Antibody Fv variants against a putative tautomerase

The target is a putative tautomerase from Pseudomonadota: MPHVIIKLYAGRSEAQKHQIAEAVAQAVMASAGSSEAAVSVSIEDVDPEHWNEKVFEPDIRARAETLYKKPGYEPK

The starting Fv, with VH and VL each numbered sequentially: VH: QVQLVQSGAEVKKPGASVKVSCKASGYTFLISLINWMRQAPGQGLEWMGWIYPKSGRKTYADKFQGRVTFTLDTSISTAYMELSRLRSDDTAVYYCARETYDITTGEYDMIWGQGTLVTVSS VL: DVVMTQSPLSLPVTLGQPASISCRSSQSLDTWDGISQLHWYLQKPGQSPQLLIYEASKRYSGVPDRFSGSGSGTDFTLKISRVEAEDVGVYYCMQDFKSSRTFGQGTKLEIK

Predicted starting complex, target first:
Amino acid sequence: MPHVIIKLYAGRSEAQKHQIAEAVAQAVMASAGSSEAAVSVSIEDVDPEHWNEKVFEPDIRARAETLYKKPGYEPK
Amino acid sequence: QVQLVQSGAEVKKPGASVKVSCKASGYTFLISLINWMRQAPGQGLEWMGWIYPKSGRKTYADKFQGRVTFTLDTSISTAYMELSRLRSDDTAVYYCARETYDITTGEYDMIWGQGTLVTVSS
Amino acid sequence: DVVMTQSPLSLPVTLGQPASISCRSSQSLDTWDGISQLHWYLQKPGQSPQLLIYEASKRYSGVPDRFSGSGSGTDFTLKISRVEAEDVGVYYCMQDFKSSRTFGQGTKLEIK
């Protein structure tokens, strides 16, 4: 049962975040063959000033072995 | 074509509760945010919160936390707002509004219901 | 807790003349990619509010081109190039940057 965690810079509207979650759920259903009931999506706002410490270092750099799609950026 | 039709005006005594309905048509009810706002006579707009019908996920504005409840009947595409322990300063027009964002076009939309006058008097 | 401040609160205007309404936020409303989460509404007398401008400068469908919005960060402006009688009402800005929403106090536009 897939669970998708999306972390993004704070400031997106609630209406947009709901549409993001819906689009991501549909993509997982189509690619993995999961039912809609089996897919859950959470969205977590992160202040940009904390991105490196809360997201990039722990979830991207430290977990490179599970990173199936790499970012095209480096932290500043 | 998008319509939000609200229940009729209400007169309530202090300490009572009121439940305002908002019936939606012309769009997919489940995947659009429903906002609730109010406006006291001669005053500005005040946001009360929102609910996302598909998940039931909701947020109440801090001022109304503990007194307001948002519920749904998805079988008839209807949202409800219930405000309890009414005071005279809860006299206002209450609005529901459908909010959407189209990720394909980047278009934002907010369509308001006609409003429901709630009068709280002794 | 984003505070939205409008000025002026009362705006008498002569028919056919321009009008300008200011809205300021207590913090930036810009997303990282430069979208301003600021919307403008008009509430005509006896009516529900209606959307005029979204994301600071985008005109909502059916809104006459005499209405324009501008600004970014914390400072936003709604302009009416030539005021018409049907433009009478109360104008509100609303922020959509946080999970809660906050309206400005409103600007009452009247024909003098």

All structures and binding outcomes here are computed from a modelled interface, not measured.

The first design has glutamate in place of VH Tyr52, serine in place of VL Gln37 and glutamate in place of VL Phe97. Tyr52 rests against target His18, while Gln37 hydrogen-bonds to the backbone of target Gly11 and Phe97 lies against that glycine. Predicted affinity decreases sharply. No reliable complex emerges, so losing two aromatic contacts is only a plausible cause.

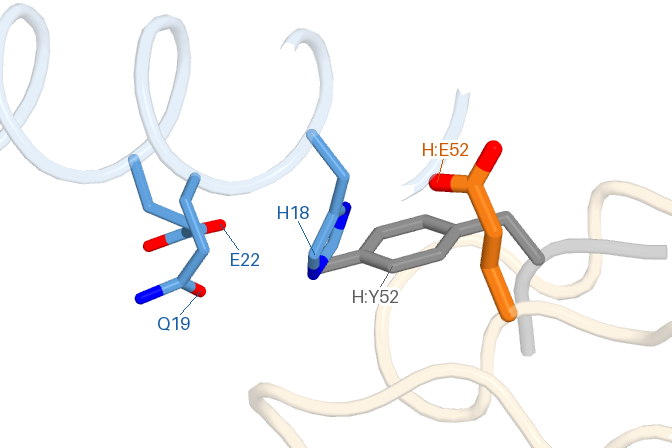
Glutamate (orange) in place of VH Tyr52 (gray), with target His18, Gln19 and Glu22 (blue). These views use one predicted model apiece and draw its polar contacts as dashes; only those that persist from model to model count as bonds in the text.

The next design puts asparagine in place of VH Tyr101, valine in place of VH Ile103 and arginine in place of VL Ser99. On the target, the tyrosine covers Ala15 and Gln16, the isoleucine meets Gln19 and the serine grazes Glu14. This design badly underperforms the start in silico. Its placement is uncertain, but the smaller CDR-H3 side chains may cover the target helix poorly.

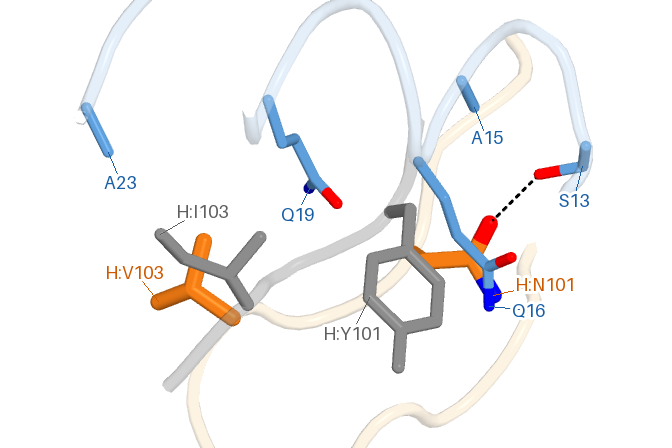
Asparagine in place of VH Tyr101 and valine in place of VH Ile103, with target Ala15, Gln16 and Gln19.

Tyrosine in place of VH Trp50 alters a CDR-H2 residue that leans on target Glu14. The modelled interaction gets stronger, and this design becomes the parent sequence on which further substitutions are made. Tyr50 contacts and hydrogen-bonds to both target Glu14 and His18, and VH Arg57 now also rests on that histidine. A smaller ring tipped with a hydroxyl probably suits these polar neighbours better.

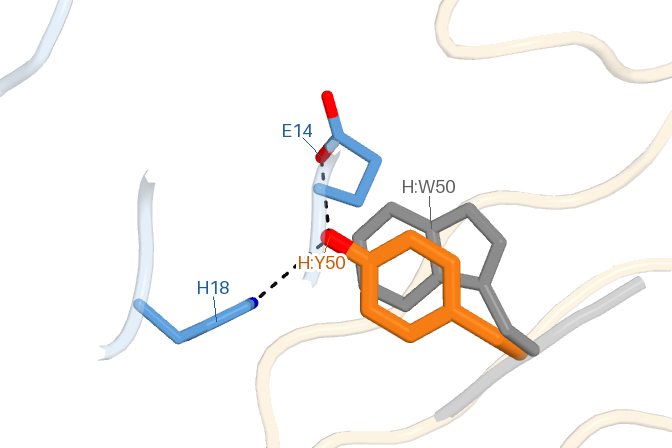
Tyrosine in place of VH Trp50, with target Glu14 and His18.

Glycine in place of VL Trp32 comes with asparagine in place of VL Asp96. The old residues sit against target Tyr9 and Ser13, respectively. The result is a far poorer predicted binder than the parent sequence and has no dependable pose. Removing the large ring could be costly, though its effect cannot be separated from that of the lost charge.

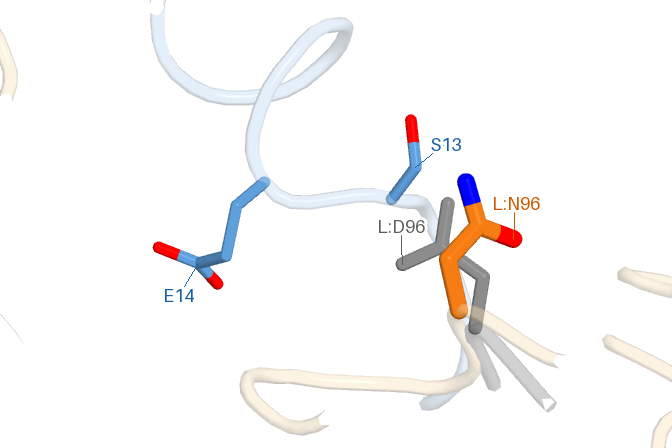
Asparagine in place of VL Asp96, with target Ser13 and Glu14.

Another design has arginine in place of VL Asp33, which forms a salt bridge with target Arg12, and glutamate in place of VL Ser99, which in this parent sequence contacts target Glu14. The pair is predicted to weaken binding greatly. The new contacts cannot be assigned, but each substitution brings a like charge toward its target neighbour, so repulsion is a reasonable guess.

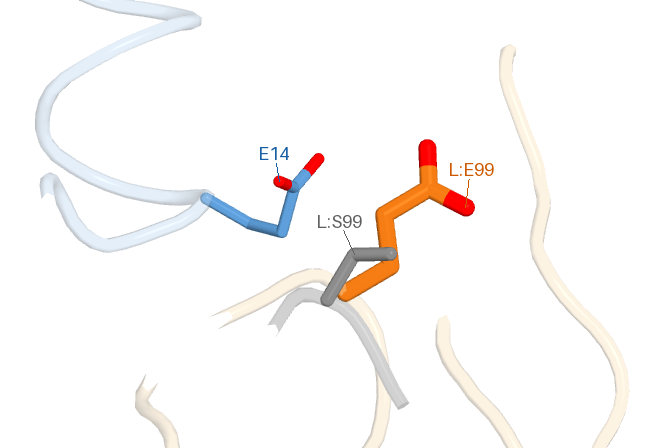
Glutamate in place of VL Ser99, with target Glu14.

Next come glycine in place of VH Ile31, glutamine in place of VH Ser55 and arginine in place of VL Ser99. In the parent sequence, Ile31 and Ser55 only brush target Gln19 and His18, respectively, while Ser99 lies against target Glu14. Predicted affinity increases, and all three substitutions enter the parent sequence. Gln55 hydrogen-bonds to target Glu22, and Arg99 forms a salt bridge with target Glu14, though close to the positive target Lys17. Either new bond may help, but no substitution can be credited alone.

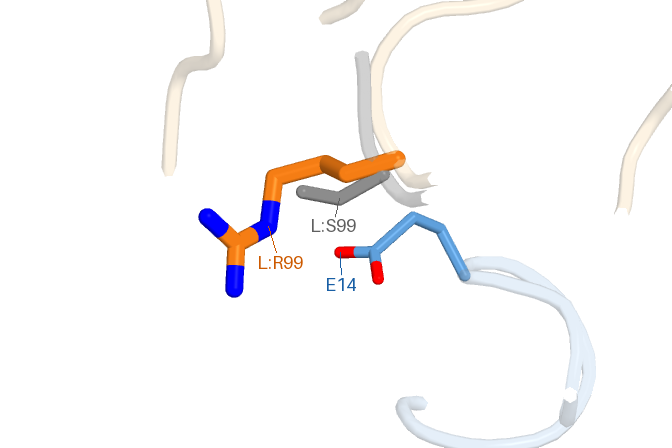
Arginine in place of VL Ser99, with target Glu14.

Lysine in place of VH Glu99 reverses the charge of a CDR-H3 residue that touches target Ala15. The modelled interaction gets much weaker, and the Fv has no trustworthy position on the target. A contact with alanine does not explain a charge preference; perhaps the glutamate helps shape the loop.

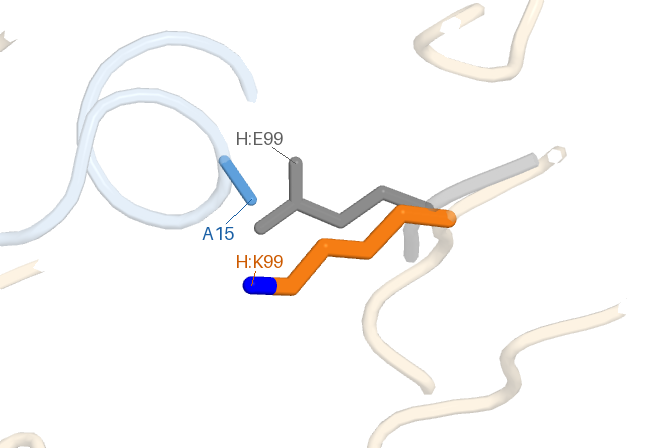
Lysine in place of VH Glu99, with target Ala15.

In CDR-L3, glycine in place of VL Lys98 accompanies serine in place of VL Arg99. Lys98 has no consistent target partner, whereas Arg99 pairs with target Glu14 near target Lys17. This design outperforms the parent sequence in silico and replaces it. Gly98 makes backbone-to-backbone hydrogen bonds with target Gly11 and Arg12, and VL Gln37 gains a hydrogen bond to target Gln16. The restored Ser99 only skims Glu14 and Lys17. Glycine's flexibility may let the two backbones meet, while removing the arginine gives up a salt bridge but may also relieve repulsion.

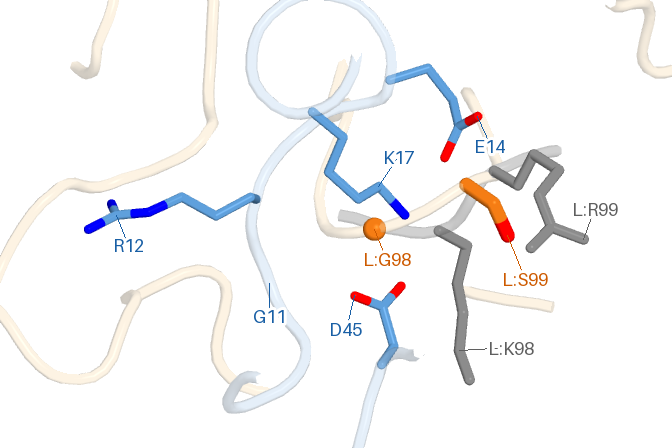
Serine in place of VL Arg99 and glycine in place of VL Lys98, with target Gly11, Arg12, Glu14 and Lys17.

The following design carries isoleucine in place of VL Thr31, lysine in place of VL Gly98 and methionine in place of VL Arg101. Thr31 touches target Gly11, Gly98 bonds to the target backbone, and Arg101 lightly contacts target Ser13, Glu14 and Ala15. Together the substitutions are predicted to weaken binding. Ile31 reaches both target Gly11 and Arg12, but neither Lys98 nor Met101 holds a stable contact. The lost backbone bonds are a likely contributor.

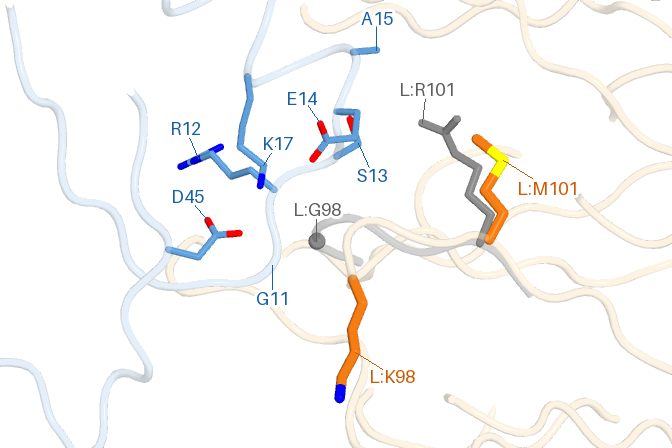
Lysine in place of VL Gly98 and methionine in place of VL Arg101, with target Gly11 through Ala15.

Tryptophan in place of VH Tyr50 returns the starting residue to a site where tyrosine touches and hydrogen-bonds to target Glu14 and His18. Predicted affinity decreases steeply. Trp50 merely rests on Glu14, although VH Arg57 gains a hydrogen bond to His18. With the exchange now tried alone in both directions, the tyrosine's hold on both target residues looks important.

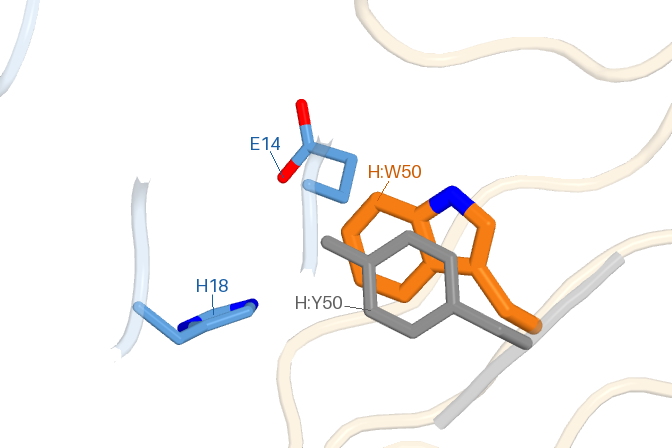
Tryptophan in place of VH Tyr50, with target Glu14 and His18.

Tryptophan in place of VH Tyr50 is then combined with lysine in place of VL Gly98, changing the partners of target Glu14 and His18 and of the target Gly11 and Arg12 backbone. This is a much poorer predicted binder than the parent sequence. Both positions lose their hydrogen bonds. So do VH Tyr52 with target Glu22 and VL Gln37 with target Gln16, and VL Asp96 leaves target Ser13. VH Gly31 gains a backbone hydrogen bond to target Gln19, and these scattered changes suggest that the Fv sits differently.

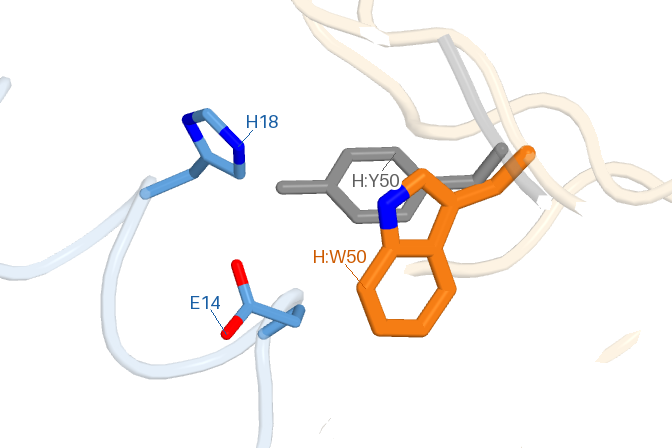
Tryptophan in place of VH Tyr50, shown beside target Glu14 and His18.

Histidine in place of VL Arg101 changes a residue in glancing contact with target Ser13, Glu14 and Ala15. Predicted affinity is essentially unchanged, and the parent sequence stays. His101 makes no lasting target contact, which suggests that the arginine's contacts contribute little.

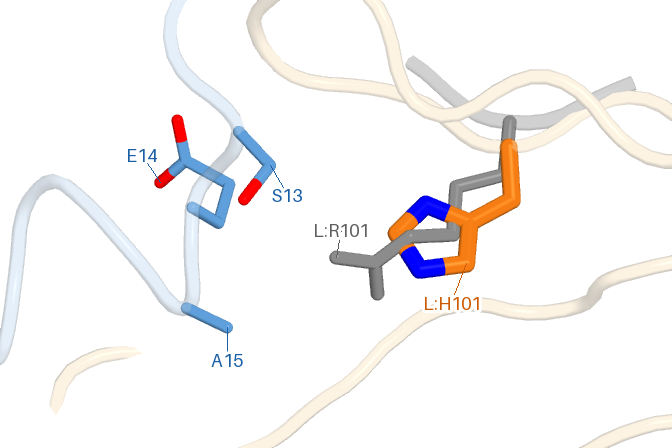
Histidine in place of VL Arg101, with target Ser13, Glu14 and Ala15.

Arginine in place of VH Tyr52 replaces a side chain that lies on target His18 and hydrogen-bonds to target Glu22. In silico, the design underperforms the parent sequence. Arg52 still meets His18 and forms a salt bridge with Glu22, but VH Lys54 no longer packs against that glutamate. The two positive side chains may compete for it, so an added salt bridge need not be a net gain.

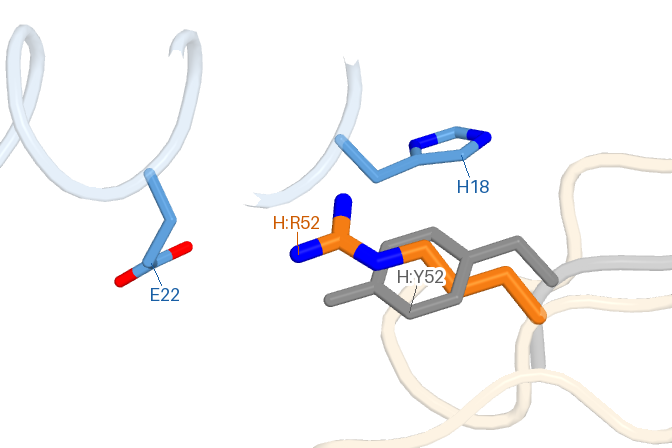
Arginine in place of VH Tyr52, with target His18 and Glu22.

Arginine in place of VH Tyr101 changes the residue covering target Ala15 and Gln16. The modelled interaction gets weaker. Arg101 keeps only the Gln16 contact, probably because a flexible, charged chain covers alanine's methyl group less well than a flat ring does.

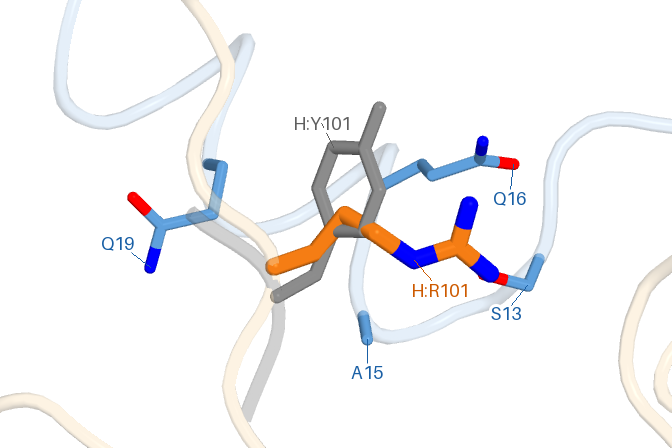
Arginine in place of VH Tyr101, with target Ala15 and Gln16.

Aspartate in place of VH Tyr52 is joined by phenylalanine in place of VL Trp32 and tyrosine in place of VL Arg101. On the target, Tyr52 engages His18 and Glu22, Trp32 meets Tyr9, and Arg101 grazes Ser13 through Ala15. The combination is predicted to weaken binding substantially. Phe32 retains Tyr9, Tyr101 stays peripheral and Asp52 hydrogen-bonds to His18. However, VH Tyr50 loses its hold on His18, and VH Lys54 stops packing against Glu22. The aspartate may divert the histidine and repel the glutamate, though it is not tested alone.

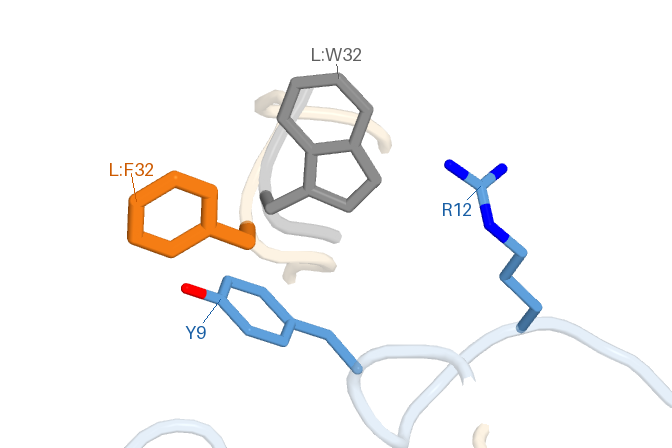
Phenylalanine in place of VL Trp32, with target Tyr9 and Arg12.

The best design overall has glycine in place of VH Ile31, tyrosine in place of VH Trp50, glutamine in place of VH Ser55 and glycine in place of VL Lys98. It is a far better predicted binder than the start, with an interface modelled at moderate confidence.

Its sequence: VH: QVQLVQSGAEVKKPGASVKVSCKASGYTFLGSLINWMRQAPGQGLEWMGYIYPKQGRKTYADKFQGRVTFTLDTSISTAYMELSRLRSDDTAVYYCARETYDITTGEYDMIWGQGTLVTVSS VL: DVVMTQSPLSLPVTLGQPASISCRSSQSLDTWDGISQLHWYLQKPGQSPQLLIYEASKRYSGVPDRFSGSGSGTDFTLKISRVEAEDVGVYYCMQDFGSSRTFGQGTKLEIK

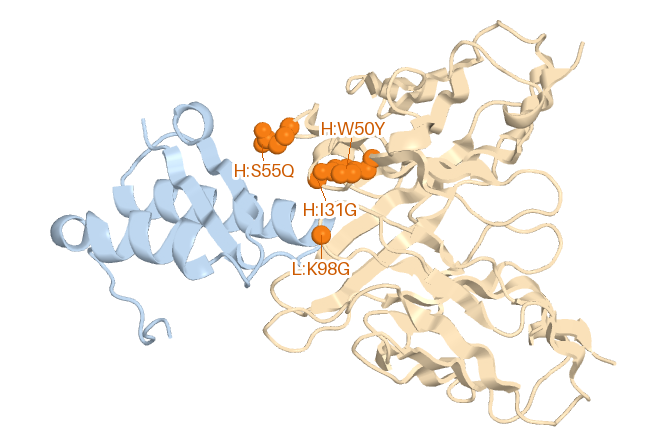
The final complex, with the target in pale blue, the binder in pale orange and side chains that differ from the start as orange spheres.

Along the target helix, the predictions favor tyrosines in VH. The clearest case is Tyr50, which bonds to target Glu14 and His18 as tryptophan does not. Tyr52, against target His18 and Glu22, and Tyr101, over target Ala15 and Gln16, are each preferred to arginine, and VH Glu99 is strongly preferred to lysine. VH Lys54 pairs with target Glu22 and Glu36, and VH Arg57 with target Glu14, although neither is varied here.

At target Tyr9 through Ser13, the predictions favor an aromatic residue at VL 32, aspartate at VL 33 opposite target Arg12, and glycine at VL 98 for backbone pairing, with VL Gln37, Asp96 and Phe97 retained. These preferences come from combined substitutions and are less certain. VL 101 appears more tolerant, accepting histidine. The predictions argue against stripping away contacting rings, placing like charges beside target Arg12, Glu14 or Glu22, and adding a salt bridge at the expense of neighbouring contacts.